# Fitting a nanobody to profilin-1

A proline in a surface loop marks our site on profilin-1 (pfn-1), an actin-binding protein from Caenorhabditis elegans. The starting nanobody gathers its CDR1 and CDR2 loops around this proline's ring and lays CDR3 against the neighbouring helices. All structures and binding effects here are computed predictions, so experiments might show something different.

Target sequence: MSGWNAYIDTMTAAAPSIKRCAIVGAADGSVWARTEADNVFKASEEELKTFVALFNDVTQVPAKGADIEGVHYVVPRTEESLIFGKKENTGFFAVKTKSAVLIAVYEGPNEVAAQVRKAVESMQTYLNNAGY

Starting nanobody: QVQLQESGGGLVQPGGSLRLSCAASGFTFSTYDMYWVRQAPEKGLEWVSTISYSGSNTYYKDSVKGRFTVSRDNAKNTLYLQMNSLKPEDAAQYYCAKDYDILTGYFGEYDYRGQGTQVTVSS

The two are predicted to dock like this:
């Protein structure tokens, strides 16, 4: 069993309003780990390939939004290694590391969104420092 | 302005039970996920449990799973930790937190925590 599942467990425990999350390869969107069972992260290989490519130029993303799990999100904000998507009371944060993209889909108010962002960014820093 | 006040600790025999409370004020409690952490003498901070803002999702450190139950009453701005089947290794100062980083083991940049409440387990 790869150790990548432990990072999924850590993110969900750190931000319990995360509904689903995944760690995917930055180059091709291949799934390294994801939430499973009743909270399966259900994004197709083609959708993930398209999604991670957004990080090639994040400045273009607010104009067109982003799709994940078949859901279209408005992207009000991006940073060089972060995309924030919003739809009603749900949203996602996605961050890029050297080798991966971390995706967390959450539900809750803005205060919860801030906590989700902090958890995802903390994992981003951890993975970058570990060489990923 | 943000205040978290823990209570409910004490001395208990192995196998006993305690219920910790955390009274929150100075922020909209019902919109924040909350955490229980503990610190034994000369040890680092250790994550114990997490509960979502609505109370619908809970997570526990493996060593306390099945023995501890986290809950919240958003109408009373109070977080709880029911601790059953207590063991000597559970003895620690317990804190509730609004902002805690499980990965690093540190409180967040805005370290709003109380003085904690002491749990002592001895025969």
């Amino acid at each position: 069993m790869s150790g990548w599942n432990a990072y999924i467990d850590t993110m969900t425990a750190a931000a319990p309003s995360i509904k689903r999350c995944a760690i995917v390869g930055a180059a091709d969107g291949s799934v390294w780990a994801r939430t499973e069972a009743d909270n399966v992260f259900k994004a197709s290989e083609e959708e993930l390939k398209t999604f991670v490519a957004l990080f090639n130029d994040v400045t273009q993303v607010p104009a067109k939004g982003a799709d994940i799990e078949g859901v279209h999100y408005v992207v009000p904000r991006t940073e060089e290694s972060l995309i924030f998507g919003k739809k009603e009371n749900t949203g996602f944060f996605a961050v890029k590391t050297k080798s991966a993209v971390l995706i967390a889909v959450y539900e809750g108010p803005n205060e919860v969104a801030a906590q989700v962002r902090k958890a995802v960014e903390s994992m981003q820093t951890y993975l970058n420092n570990a060489g990923y | 302005q943000v205040q978290l006040q823990e209570s409910g600790g004490g001395l208990v025999q192995p196998g006993g039970s305690l219920r910790l409370s955390c009274a929150a004020s100075g922020f909209t409690f019902s919109t924040y996920d909350m955490y229980w952490v503990r610190q034994a003498p000369e040890k680092g901070l250790e994550w114990v449990s997490t509960i979502s803002y609505s109370g619908s999702n809970t997570y526990y450190k493996d060593s306390v799973k099945g023995r501890f139950t986290v809950s919240r009453d958003n109408a009373k701005n109070t977080l709880y930790l029911q601790m059953n089947s207590l063991k000597p290794e559970d003895a620690a100062q317990y804190y509730c937190a609004k902002d805690y980083d499980i990965l690093t083991g540190y409180f967040g940049e805005y370290d709003y925590r109380g003085q904690g409440t002491q749990v002592t387990v001895s025969s």

Residues are numbered sequentially along each chain, not by an antibody scheme, making our proline the target's Pro16. Every mutation is in the binder, and each variant is built on and compared with the reference, the best design so far.

## 1. Tyr106Ser, Glu109Trp and Tyr110Phe

Q: Would Tyr106Ser, Glu109Trp and Tyr110Phe help or hurt the interaction with the target?

A: Neither, really, according to the prediction. None of the original CDR3 residues has a lasting contact with the target. Ser106 and Phe110 add none, and Trp109 only grazes the target's Lys118. A large ring probably offers little without a surface to lie against. The starting design remains the reference.

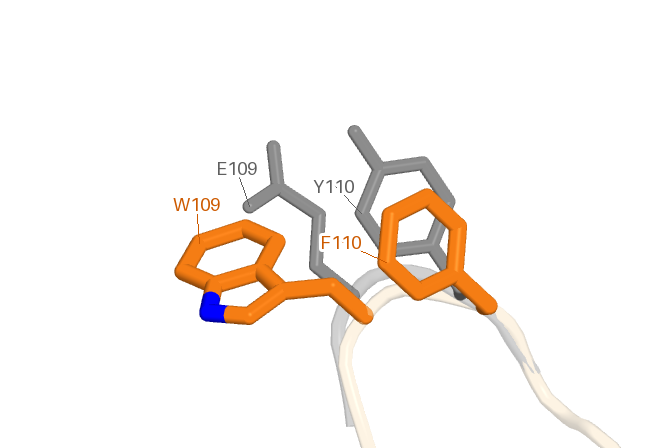
Glu109Trp and Tyr110Phe, with old side chains gray and new ones orange; target residues, blue in close-ups, are too distant to appear here. Here and below, any dashes link polar atoms that lie close in one sampled model; only those that persist from model to model count as bonds in the text.

## 2. Thr104Pro, Tyr106Ser and Tyr110Phe

Q: With Thr104Pro, Tyr106Ser and Tyr110Phe, does the binder still hold onto the target as well as before?

A: No, its predicted hold is far weaker. In the reference, Thr104 brushes the target's Ser122, while the other two CDR3 residues stay clear. The variant cannot be placed reliably on the target. Proline restricts the backbone and removes its amide hydrogen, so it may distort CDR3, though it is not tested alone. We keep the reference.

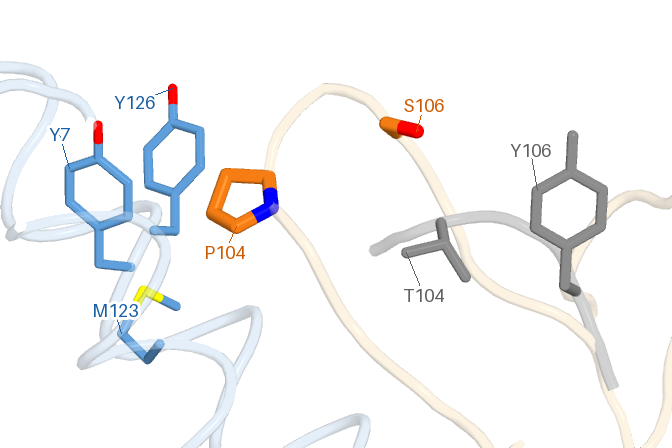
Thr104Pro and Tyr106Ser, with the old binder laid onto the new pose near target Tyr7, Met123 and Tyr126.

## 3. Ser54Thr and Tyr110Phe

Q: Can you tell me whether Ser54Thr and Tyr110Phe leave binding better or worse than in the reference?

A: Slightly better, as modelled. Position 54 in CDR2 gains a methyl group, and position 110 in CDR3 loses a hydroxyl. Neither touches the target consistently before or after, so contacts do not explain the small gain. Both mutations enter the reference.

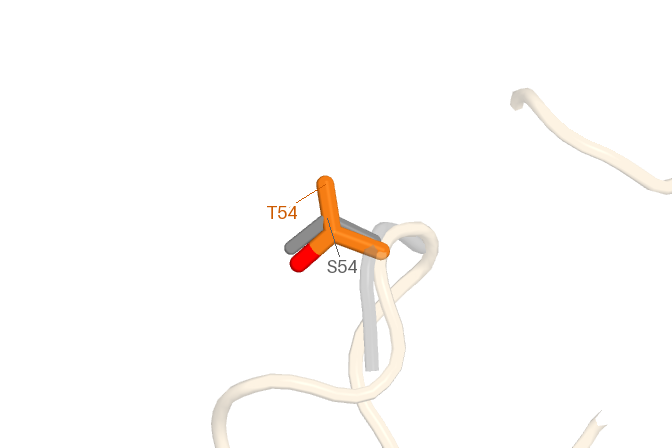
Ser54Thr, with no target residue near enough to draw.

## 4. Thr54Ser and Phe107Tyr

Q: Would you expect Thr54Ser and Phe107Tyr to help this binder engage the target?

A: No, they are predicted to hinder it greatly. Neither Thr54 in CDR2 nor Phe107 in CDR3 has a stable target partner, and the variant yields no trustworthy pose. The added hydroxyl at 107 might disturb the loop's own packing, but contacts cannot settle the cause. The reference stands.

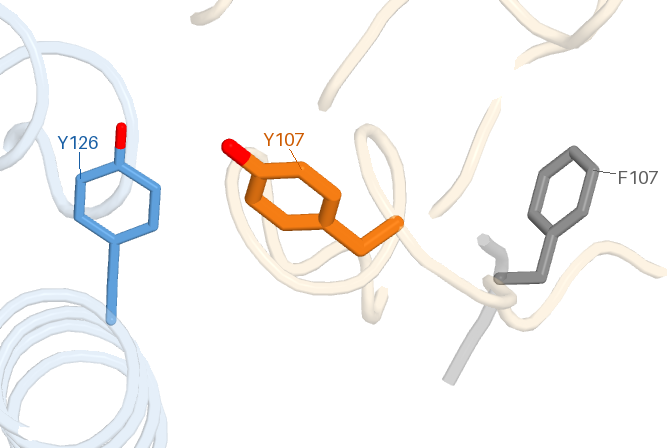
Phe107Tyr, with the old binder superimposed on the new pose near target Tyr126.

## 5. Thr54Ser and Thr104Arg

Q: May I ask whether the variant with Thr54Ser and Thr104Arg is expected to keep, gain or lose binding?

A: It is expected to lose a great deal. A long, charged arginine replaces the compact CDR3 threonine that skims the target's Ser122, while position 54 starts without a regular contact. No dependable binding arrangement emerges. Both replacements of Thr104 accompany large losses, hinting that the loop prefers threonine there, although each comes with other mutations. Neither change is kept.

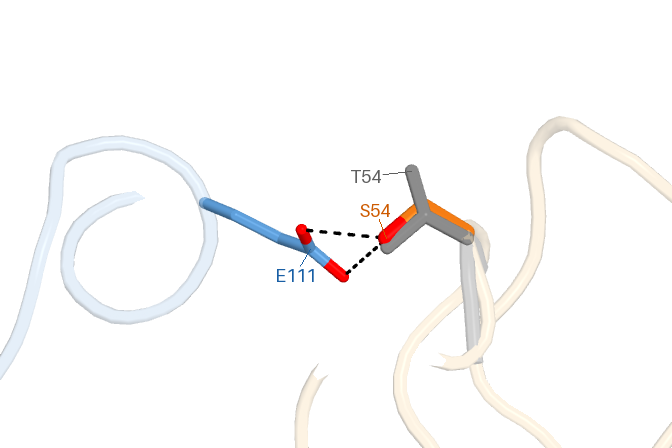
Thr54Ser, with the old binder overlaid on the new pose near target Glu111.

## 6. Thr54Ser and Asp99Trp

Q: Would Thr54Ser with Asp99Trp help or hurt the interaction?

A: Help, and by a large predicted margin. Asp99 in CDR3 forms a salt bridge with the target's Lys118, whereas Trp99 lies against Gln115, Lys118 and Ala119 on that helix. Position 54 stays out of contact. Some packing is lost elsewhere: binder Asp33 against target Gln115, Tyr35 against Ala14, and Thr50 against Ala13.

An exposed salt bridge often contributes little because water competes for both charges. A broad indole can instead cover alanine's methyl group and the hydrocarbon stretches of glutamine and lysine. That is a plausible explanation, though the result belongs to the pair. Both mutations pass into the reference.

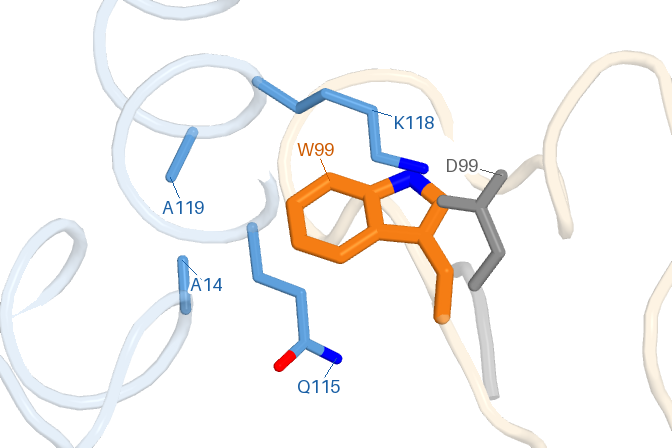
Asp99Trp beside target Ala14, Gln115, Lys118 and Ala119.

## 7. Ile51Gln, Tyr59Ile and Ile102Tyr

Q: Does the variant carrying Ile51Gln, Tyr59Ile and Ile102Tyr hold on as well as the reference?

A: No, it is computed to hold on far less well. In the reference's CDR2, Ile51 lightly touches target Pro16, and Tyr59 covers target Thr12, Ala13 and Pro16. In CDR3, Ile102 rests on target Ala13 and Ala14. The variant's placement is too uncertain to assign new contacts. Removing one ring and adding another may spoil the fit around these small residues, but we cannot separate the three effects. The reference is unchanged.

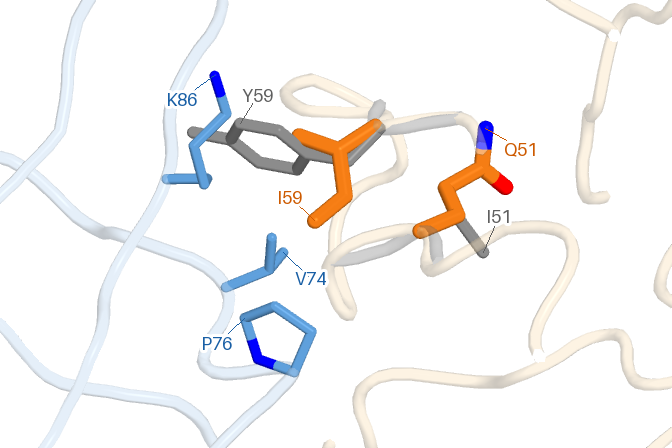
Tyr59Ile and Ile51Gln, with the old binder laid onto the new pose near target Val74, Pro76 and Lys86.

## 8. Tyr32Leu and Asp101Gln

Q: Tell me, do Tyr32Leu and Asp101Gln leave binding better or worse?

A: Far worse, the prediction says. Leu32 in CDR1 still meets target Glu111 and Gln115, as tyrosine does. In CDR3, Asp101's hydrogen bond to target Ser122 gives way to Gln101 packing against Lys118.

Other contacts shift too. Binder Trp99 trades target Ala119 for Ala114, while binder Asn57 and Ile102 lose their packing against Pro16 and Ala13, respectively. Binder Asp33 regains packing with Gln115, and binder Tyr100 bonds to the Ala14 backbone, but these gains apparently do not compensate. We discard both mutations.

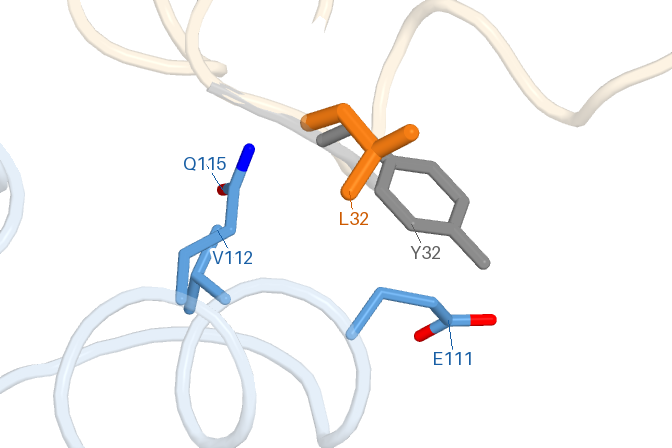
Tyr32Leu beside target Glu111, Val112 and Gln115.

## 9. Ser54Thr, Tyr106Ser, Asp111Gln and Tyr112Ser

Q: Would you expect Ser54Thr, Tyr106Ser, Asp111Gln and Tyr112Ser to help the binder engage?

A: Yes, they are predicted to help. One lies in CDR2 and the rest in CDR3, and none of these positions makes a persistent target contact before or after. Removing two rings and a charge might change how CDR3 settles, but the contacts offer no explanation and single out no mutation. All four join the reference.

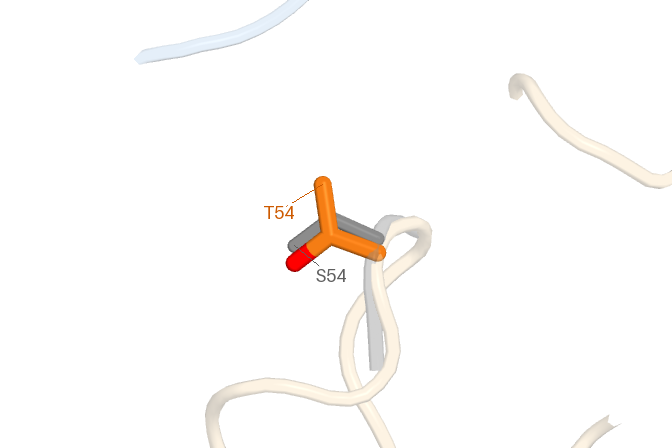
Ser54Thr, with no target residue within drawing distance.

## 10. Thr50Val, Thr58Lys and Gln111Gly

Q: Would someone kindly say whether Thr50Val, Thr58Lys and Gln111Gly should make the binder keep, gain or lose binding?

A: Lose it, and heavily, in the model. Thr50 in CDR2 hydrogen-bonds to the backbone of target Ala13 and leans on Pro16. Valine, similar in shape but lacking the hydroxyl, keeps only the packing. Binder positions 58 and 111 remain off the interface.

Binder Phe110 now reaches target Lys118, but Tyr32 loses target Gln115 and Ile102 loses target Ala13. Leaving a backbone group without its partner could be costly, and glycine could also loosen CDR3. We retain the reference.

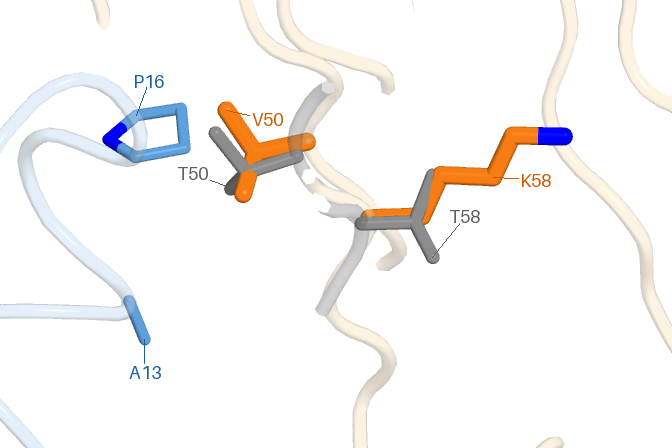
Thr50Val and Thr58Lys with target Ala13 and Pro16.

## 11. Thr58Lys, Leu103Phe and Gln111Asp

Q: Would Thr58Lys, Leu103Phe and Gln111Asp help or hurt?

A: Neither, as predicted binding is about the same. Phe103 in CDR3 meets the same target residues as leucine: Thr10, Ser122, Met123 and Tyr126. This patch seems to accept either hydrophobic side chain. Binder positions 58 and 111 still have no regular partners, and tolerance of Lys58 here suggests that it alone does not explain the previous loss. Nothing is carried forward.

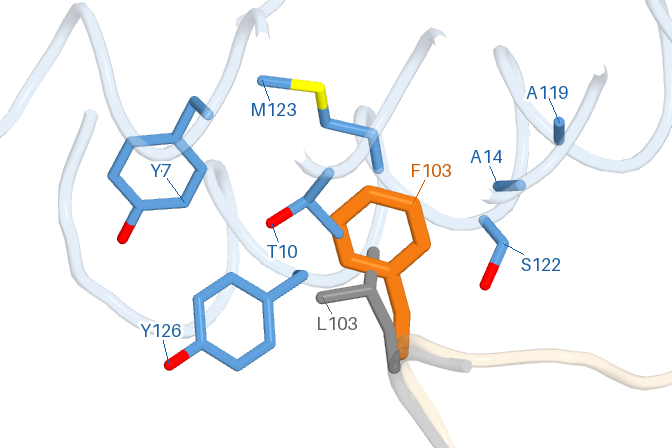
Leu103Phe among target residues including Thr10, Ser122, Met123 and Tyr126.

## 12. Thr28Ser and Gln111Asp

Q: After Thr28Ser and Gln111Asp, does the binder still hold on as well?

A: Yes, about as well, by prediction. Neither position 28 in CDR1 nor position 111 in CDR3 engages the target in either form, which may be why losing a methyl group and adding a charge matter so little. The reference stays.

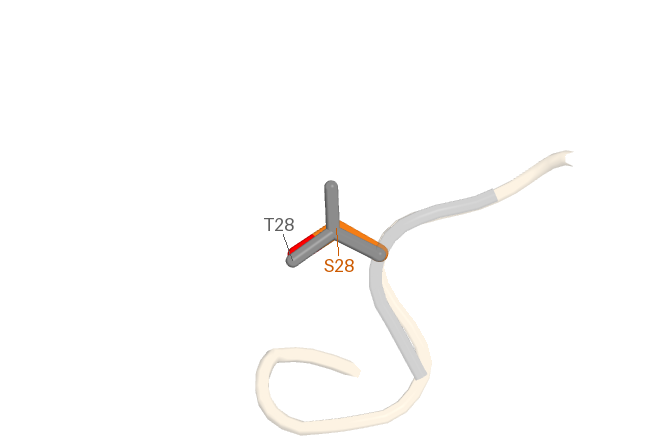
Thr28Ser, with no target residue close enough to show.

## 13. Asp101Pro and Gln111Asp

Q: Can you tell me whether Asp101Pro and Gln111Asp leave binding better or worse?

A: Far worse, as computed. Pro101 loses aspartate's hydrogen bond to target Ser122 and finds no replacement, while binder position 111 remains uninvolved. Binder Thr50 regains packing with target Ala13, but Tyr32 loses target Gln115 and Asp33 loses its bond to the target's Ser17 backbone.

Since Gln111Asp appears in two neutral variants, proline is the likelier cause, perhaps through both the missing bond and a constrained backbone. We keep the reference.

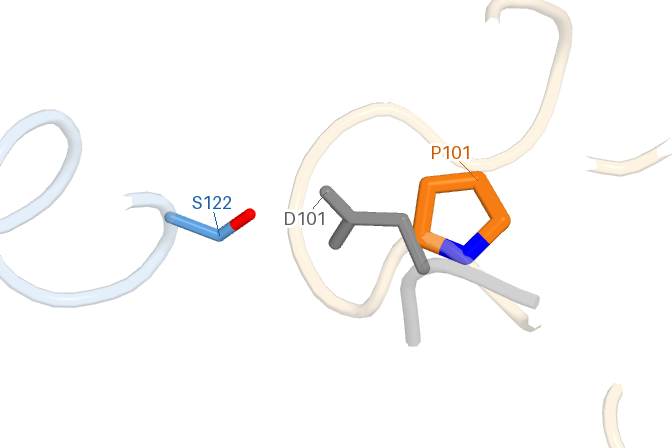
Asp101Pro beside target Ser122.

## 14. Tyr32Thr and Asp101Leu

Q: Would you expect Tyr32Thr and Asp101Leu to help engagement?

A: No, the model has them hindering it severely. Thr32 hydrogen-bonds to target Glu111, replacing tyrosine's packing against Glu111 and Gln115. Leu101 touches target Lys118 and Ser122, but its side chain cannot hydrogen-bond.

Binder Asp33, Tyr35 and Thr50 recover packing against target Gln115, Ala14 and Ala13, respectively. Meanwhile, binder Thr31 loses Glu111, Asp33 loses its bond to the Ser17 backbone, and Trp99 loses Ala119. Every replacement of Asp101 removes the Ser122 bond and accompanies a large loss, suggesting that this bond matters, though none is tested alone. Neither mutation is adopted.

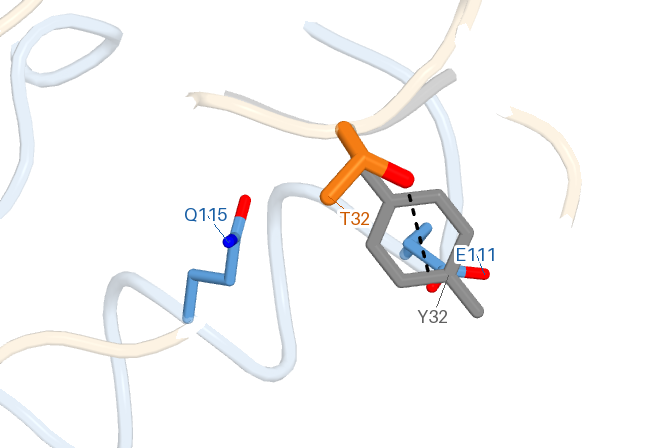
Tyr32Thr beside target Glu111 and Gln115.

## What this target wants

The best design is variant 9, predicted to bind far better than the starting nanobody. It carries Ser54Thr, Asp99Trp, Tyr106Ser, Tyr110Phe, Asp111Gln and Tyr112Ser.

Final nanobody: QVQLQESGGGLVQPGGSLRLSCAASGFTFSTYDMYWVRQAPEKGLEWVSTISYTGSNTYYKDSVKGRFTVSRDNAKNTLYLQMNSLKPEDAAQYYCAKWYDILTGSFGEFQSRGQGTQVTVSS

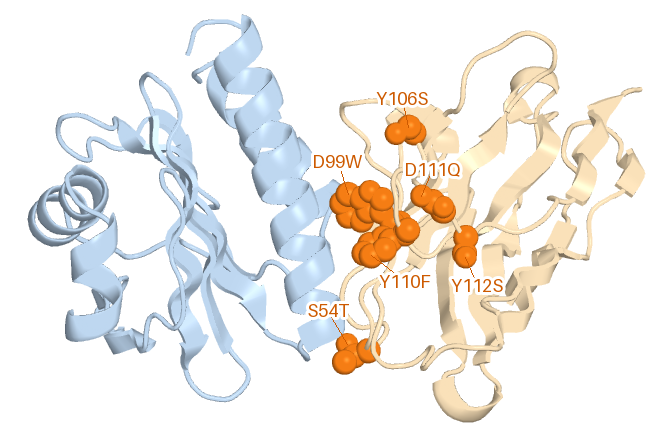
The final complex, with the target pale blue, the binder pale orange and side chains that differ from the start as orange spheres.

Along the target helix bearing Gln115, the predictions favor hydrophobic cover beside a well-placed polar group. Binder Trp99 spreads over Gln115, Lys118 and Ala119, Asp101 bonds to Ser122, and either leucine or phenylalanine at 103 meets Met123 and Tyr126. Binder Tyr32 supplies an aromatic surface for Glu111 and Gln115, and in the final model binder Glu109 forms a salt bridge with Lys118.

Around target Ala13, Ala14, Pro16 and Ser17, the favored designs keep their original partners: Asp33, Tyr35, Thr50 and Asn57 for hydrogen bonds, and Trp47, Tyr59 and Ile102 for packing.

With the caution that these mutations come in groups, the predictions argue against replacing binder Asp101, shrinking Tyr32, removing Thr50's hydroxyl, or changing Ile51, Tyr59 and Ile102 together. They also disfavor variants with proline or arginine at 104 or tyrosine at 107, so a CDR3 position with little target contact is not necessarily free to change.